# Shaping a minibinder for an amine oxidase

A tyrosine sitting at the start of a strand, beside a loop aspartate, marks a site of mixed aromatic and acidic character on an amine oxidase from Actinomycetes. The sequence shown may be just one domain of the enzyme.

Target: MKTTVEWISVDERLPHDGAAVCAAVTGRYPPDEYDPEPGEGLEFWLVLPMYFRTVHPVEETGEIVENCFVDPDYVVRLPFGGESDETVTHWTALPCLPGTDVHQILGEGVRPALHAVRS

Starting minibinder, 93 residues: SKRAERLEAEMLAREAEFRAVVAELYAKFPDVLAANGGLNPHVEFMPEAEGLSPAEREEFQALWRKYMGRFPAMKKAEFDYGVYTFVLAQKQQ

Modelled complex:
Amino acid sequence: MKTTVEWISVDERLPHDGAAVCAAVTGRYPPDEYDPEPGEGLEFWLVLPMYFRTVHPVEETGEIVENCFVDPDYVVRLPFGGESDETVTHWTALPCLPGTDVHQILGEGVRPALHAVRS
Amino acid sequence: SKRAERLEAEMLAREAEFRAVVAELYAKFPDVLAANGGLNPHVEFMPEAEGLSPAEREEFQALWRKYMGRFPAMKKAEFDYGVYTFVLAQKQQ
């Protein structure tokens, strides 16, 4: 089965705080310094799961980064146009758990929820 | 390729920096880490540092914050290398 998603531009709107998203990330590898015509480097554009945070403190420095995307390993990427080597151009919400309207269930609620969807 | 080699060197450098901080934490605060089951980079909360003097606690906090900064730096470098090498593998098919 194929599910259609609508990509939302970060220029149009940002996710709400705490949102789990698929993020379209663009960036550029530096030019090969031994390339006789090095150009500006190799560009990429790819999809990563990320979380959106309206306020993200960087633990090492104490700096507050506002309105950023953070991956599960805490790598921070700014919305396109921000001052970072890699930025997020678009996002789409991750689907909720099957048969639910939530992205997580913890503890004793898990077994009943699983039984409810395994019909 | 030269780009793959540069990305690999960056990855190895960030990994060495991360491992150095981990080694320093285990060398200086083994009991704190043992009481907390070791280090888990996916747990954002600093381990409880019971039994440390104020000076020792300050040093532990500084190292832990450095650890929390080195982990994503390492993972970013690993991401850059992995994405690039994955693209190269596809081009070779």

All structures and binding outcomes here are computational estimates, and none has been measured. Each design makes substitutions in the binder and is compared with the baseline, the best design up to that point. The starting binder has no reliably predicted position on the target.

## The third helix and the loop before it

What does Lys75Gln do in the binder's third helix?

Result: It is predicted to weaken binding. Glutamine stays polar but drops the positive charge. Neither version docks convincingly, so no contact explains the difference.

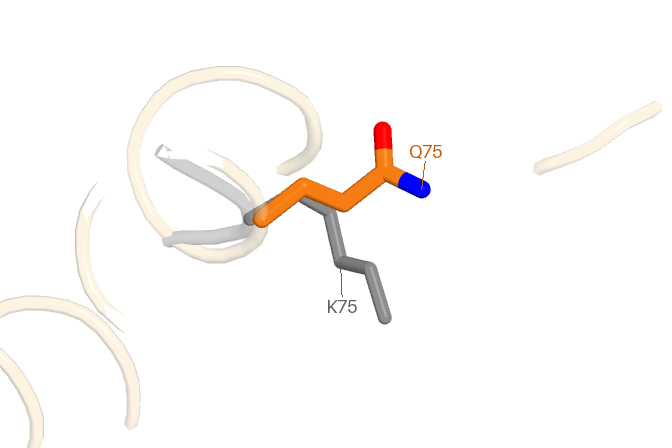
Lys75Gln, with no target residue near enough to draw; close-ups show old side chains in gray, new ones in orange and target residues in blue. Each close-up shows one of several predicted models, with close polar atoms joined by dashes; the description keeps to bonds found in a majority of the models.

How does Lys75Met fare?

Result: Predicted binding weakens. Methionine keeps a long, flexible side chain without the charge. The binder's placement remains uncertain, leaving the cause open.

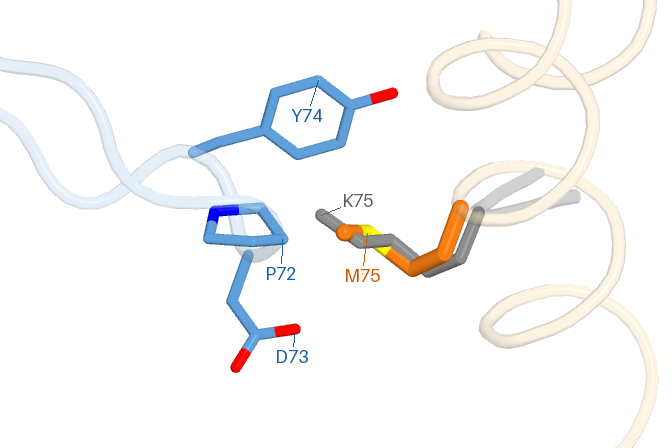
Lys75Met, overlaid on the new pose, with target Pro72, Asp73 and Tyr74.

What about Pro41Tyr in the loop together with Asp80Val in the third helix?

Result: The pair is predicted to weaken binding. It adds an aromatic ring and removes an acid, but there is still no dependable pose, and the two effects cannot be separated.

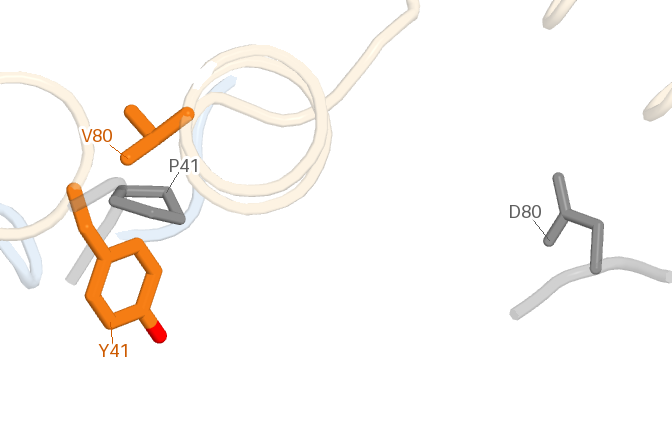
Pro41Tyr and Asp80Val, with no target residue near enough to draw.

What follows from Phe71Trp in the third helix?

Result: It is predicted to strengthen binding and becomes the baseline. The binder now settles into a defined pose, with Trp71 resting against target Asp73 and hydrogen bonding to it. Tryptophan has a ring NH that phenylalanine lacks, which plausibly helps fix the helix beside this acid.

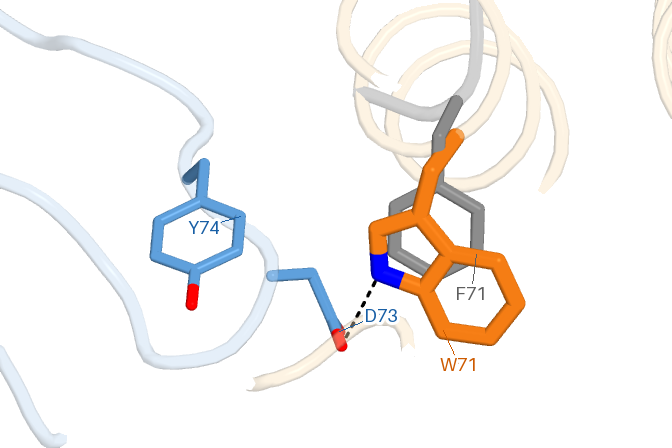
Phe71Trp with target Asp73 and Tyr74.

How does this baseline respond to Lys75His?

Result: Predicted binding weakens sharply. Binder Lys75 lies against target Asp73, whereas the histidine design has no trustworthy pose. Glutamine, methionine and histidine all fall short of lysine, suggesting that a full positive charge suits this position.

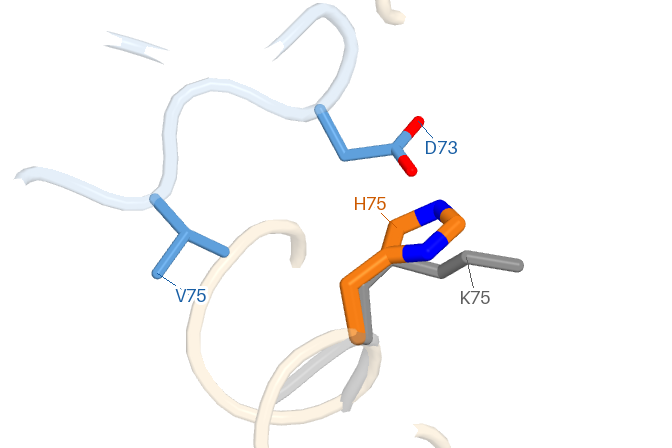
Lys75His, overlaid on the baseline pose, with target Asp73 and Val75.

What happens with Val43Pro in the loop plus Gly69Asn in the third helix?

Result: Together they are predicted to weaken binding greatly, and the docking becomes uncertain. In the baseline, binder Val43 only grazes target Tyr74, and binder Gly69 only grazes target Glu60. Proline may constrain the loop or asparagine may crowd the interface, but neither is tested alone.

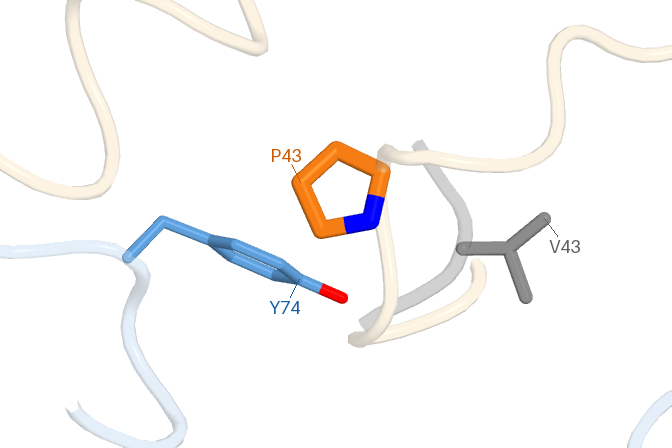
Val43Pro with target Tyr74.

What is the effect of Tyr84Val, toward the end of the third helix?

Result: It is predicted to strengthen binding and is carried forward. The old tyrosine leans on target Leu42, while the valine meets target Tyr29. A compact hydrophobic group may seat the helix better, enough to outweigh a salt bridge lost between binder Arg6 and target Asp32.

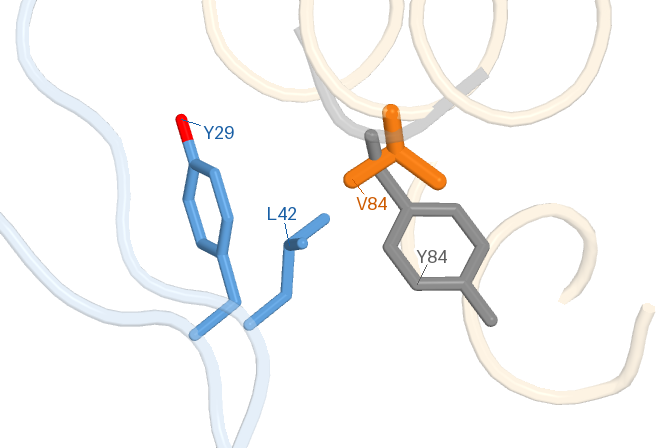
Tyr84Val with target Tyr29 and Leu42.

What does Arg70Leu do in the same helix?

Result: Binding is predicted to weaken. Arginine forms a salt bridge with target Glu60, but leucine finds no lasting partner, and binder Arg65 also leaves target Glu59. A new backbone hydrogen bond from binder Pro41 to target Tyr74 apparently cannot make up for these losses along the acidic loop.

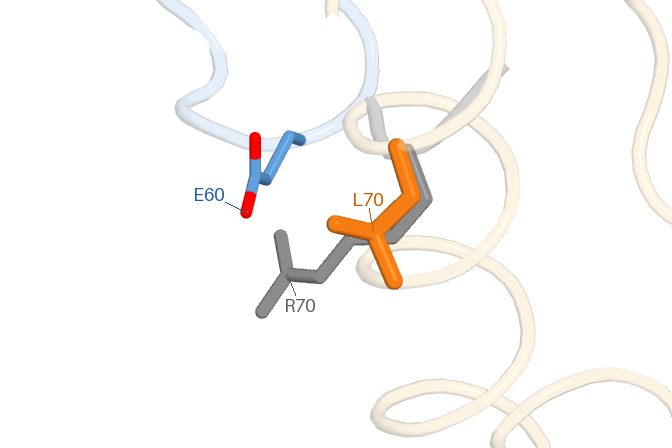
Arg70Leu with target Glu60.

And His42Trp, in the binder's loop?

Result: It is predicted to weaken binding. Tryptophan keeps the backbone hydrogen bond to target Tyr74 and adds a hydrogen bond to target Asp73. The contacts therefore do not explain the decline, though the larger ring may fit awkwardly.

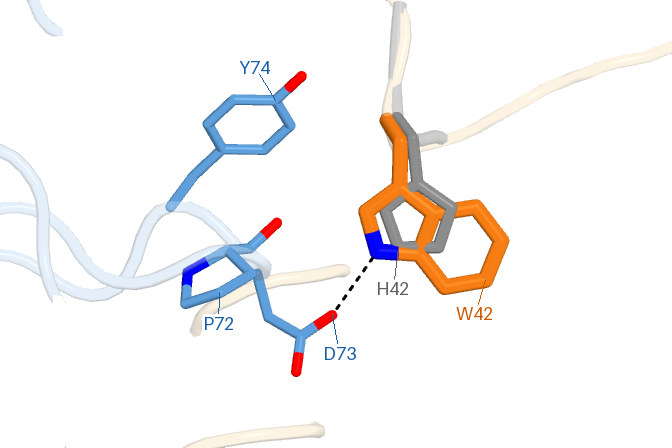
His42Trp with target Pro72, Asp73 and Tyr74.

## The binder's amino terminus

How does Arg3Gln fare in the first helix?

Result: Predicted binding weakens. Both residues hydrogen bond to the backbone of target Pro30 and, through their own backbone, to target Asp32. Glutamine also reaches the backbone of target Tyr29, but rests on target Pro31 instead of Asp32. Arginine's long, charged side chain may suit this acidic loop better.

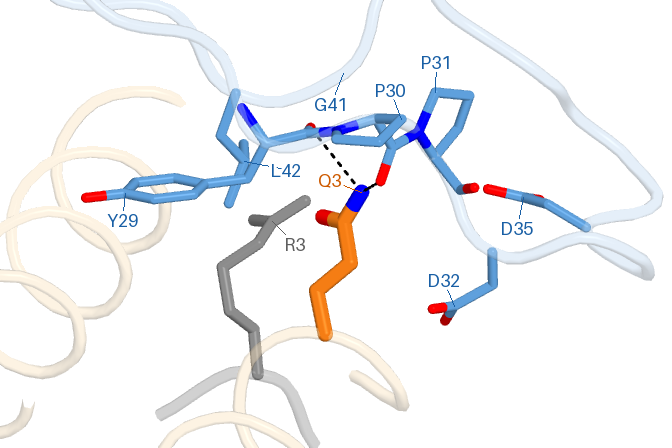
Arg3Gln with target Tyr29, Pro30, Pro31 and Asp32.

What about Ser1His, at the tip of the chain?

Result: It is predicted to weaken binding. Serine just brushes target Asp32, and histidine makes no persistent contact. So faint a contact says little about the cause.

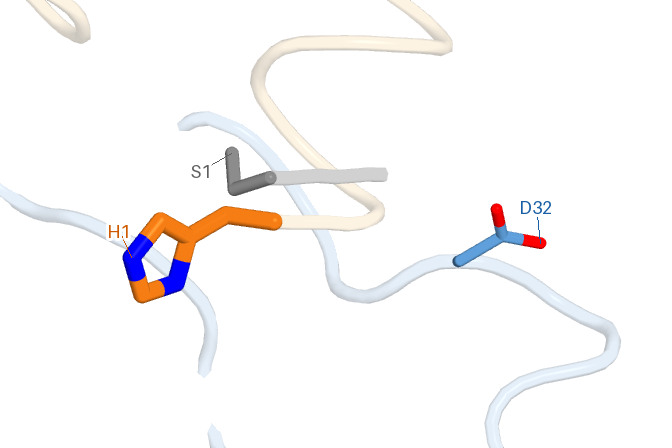
Ser1His with target Asp32.

## The middle loop and the end of the third helix

What comes of combining Glu44Arg in the loop with Val87Ala in the helix?

Result: The pair is predicted to strengthen binding, and both enter the baseline. Position 44 trades a salt bridge with target Arg53 for one with target Glu59, while staying against target Tyr74. Alanine keeps valine's contact with target Leu42. Elsewhere, binder Arg65 loses touch with target Glu59, and binder Met68 with target Tyr74. A positive charge plausibly suits the acidic loop, but neither substitution can be credited separately.

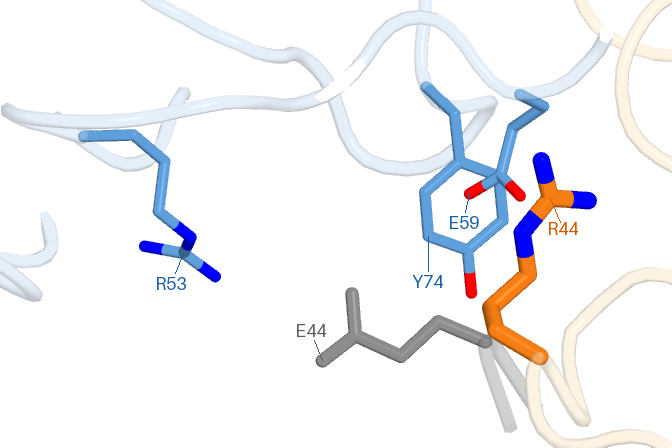
Glu44Arg with target Arg53, Glu59 and Tyr74.

## The start of the first helix

What does Lys2Arg do?

Result: It is predicted to weaken binding substantially. Arginine retains lysine's charge and its contact with target Asp32, and also lies against target Tyr34, hydrogen bonding to its backbone. These added contacts leave the drop unexplained.

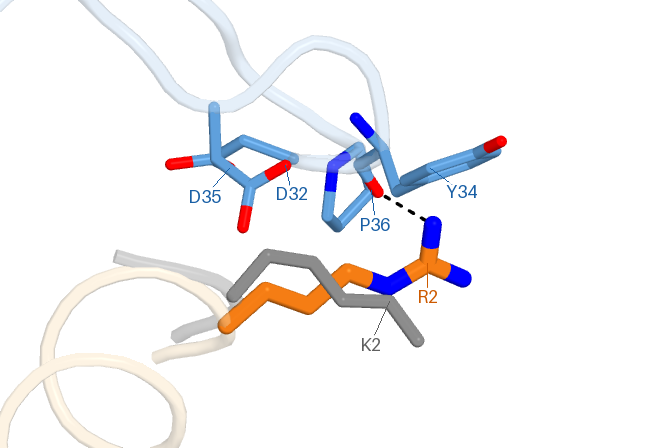
Lys2Arg with target Asp32, Tyr34, Asp35 and Pro36.

What happens with Arg3Lys?

Result: Predicted binding weakens severely, and the binder has no reliable placement. In this baseline, binder Arg3 only skims target residues Tyr29 through Asp32, Gly41 and Leu42. Lysine keeps the charge, so arginine's reach or its flat guanidinium group may be what matters.

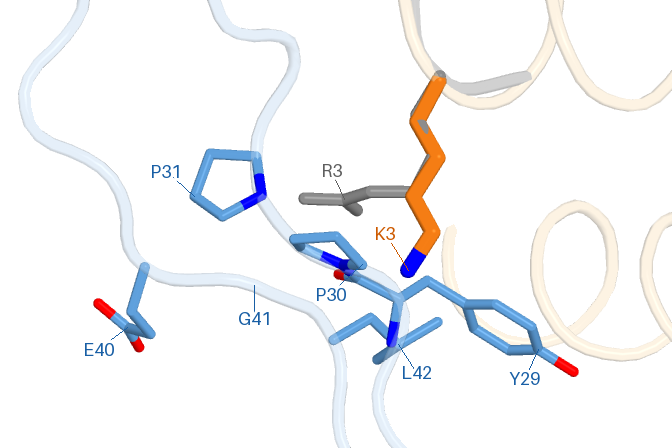
Arg3Lys, overlaid on the baseline pose, with target Tyr29, Pro30, Pro31 and Leu42.

How does Arg3Gln behave on the current baseline?

Result: It is predicted to weaken binding greatly. The same substitution keeps a defined pose on the earlier baseline but loses it here, so its cost appears to depend on the rest of the binder.

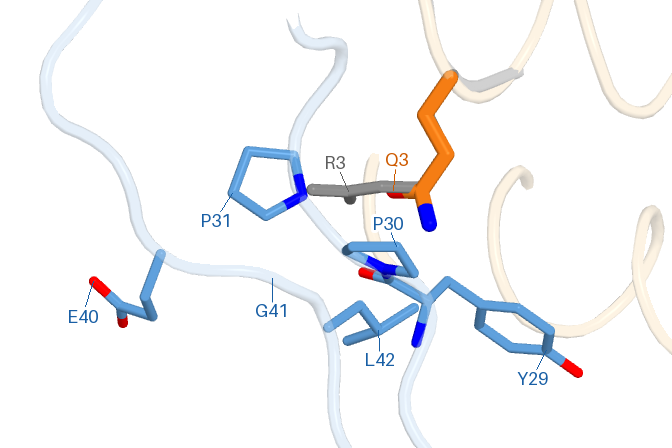
Arg3Gln, overlaid on the baseline pose, with target Tyr29, Pro30, Pro31 and Leu42.

And Arg3Ser?

Result: Binding is predicted to be much weaker, again without a settled pose. Serine gives up both length and charge. None of the replacements matches arginine, although its light contacts do not account for such large effects.

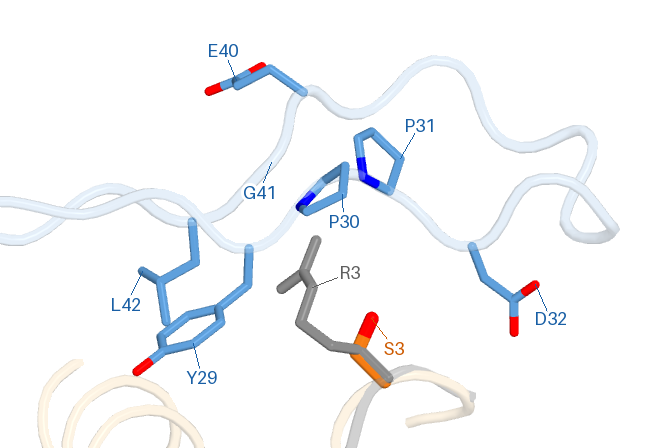
Arg3Ser, overlaid on the baseline pose, with target Tyr29, Pro30, Pro31 and Asp32.

## The target's strands

What is the effect of Phe79Val in the third helix?

Result: It is predicted to weaken binding sharply. The phenylalanine nestles against target Phe44, Leu46, Leu48 and Glu86, and with valine the docking becomes uncertain. Valine is probably too small to cover this mostly hydrophobic patch.

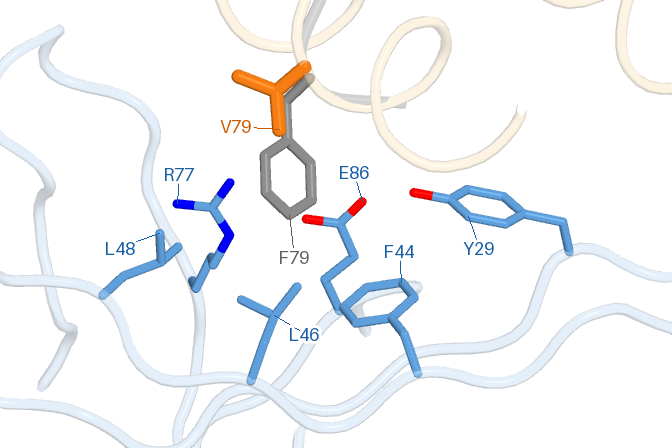
Phe79Val, overlaid on the baseline pose, with target Phe44, Leu46, Leu48 and Glu86.

How does Phe79Met fare?

Result: Predicted binding is far weaker, with no dependable pose. Methionine is hydrophobic and longer than valine, which suggests that the patch favors a broad, rigid ring over hydrophobicity alone.

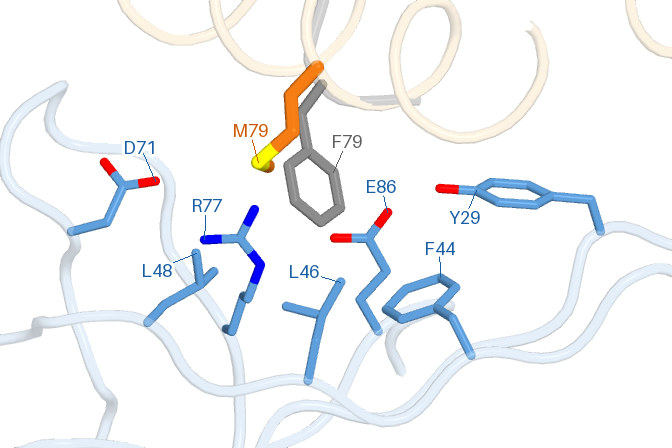
Phe79Met, overlaid on the baseline pose, with target Phe44, Leu46, Leu48 and Glu86.

## The outer part of the first helix

What does Val22Glu do?

Result: It is predicted to strengthen binding and is kept. Neither residue has a lasting contact with the target, yet binder His42 now lies against target Tyr74 and gains a further hydrogen bond to it. The effect is presumably indirect, perhaps a small shift in the binder's fold.

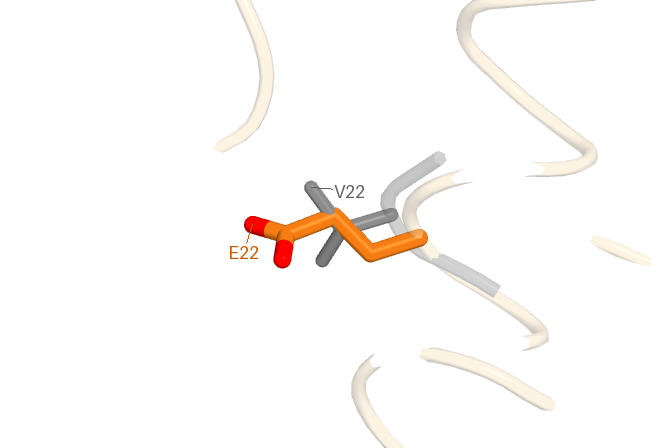
Val22Glu, with no target residue near enough to draw.

## What this target wants from a binder

The best design carries Val22Glu, Glu44Arg, Phe71Trp, Tyr84Val and Val87Ala. It has a confidently modelled interface and is predicted to bind far more strongly than the starting binder.

Final sequence: SKRAERLEAEMLAREAEFRAVEAELYAKFPDVLAANGGLNPHVRFMPEAEGLSPAEREEFQALWRKYMGRWPAMKKAEFDYGVVTFALAQKQQ

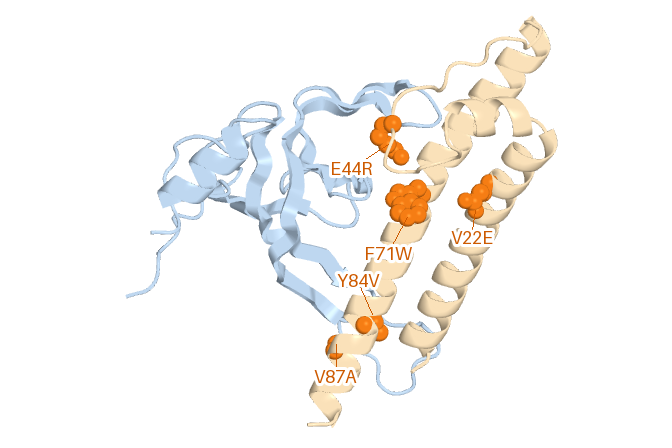
The final complex, with the target in pale blue, the binder in pale orange and the substituted side chains as orange spheres.

The predictions favor a third helix that lays hydrophobic side chains across the target's strands. Binder Phe79 covers target Phe44, Leu46 and Leu48, while the smaller Val83, Val84 and Ala87 of the binder meet the patch formed by target Tyr29, Leu42 and Phe44. Around target Asp73 and Tyr74, the predictions favor rings that can hydrogen bond, tryptophan at binder position 71 and histidine at 42, with lysine at 75.

Positive side chains suit the acidic rim in the model. Binder Arg44, Arg70 and Lys76 form salt bridges with target Glu59, Glu60 and Glu86 respectively, though only Arg70 is tested alone. Near the target's Asp32 loop, the preferred binder residues are lysine at 2 and arginine at 3.

The predictions argue against replacing the binder's Phe79 ring with valine or methionine, removing the charge at 70 or 75, enlarging His42 to tryptophan, or treating lysine and arginine as interchangeable at 2 and 3. Added contacts alone do not guarantee stronger predicted binding.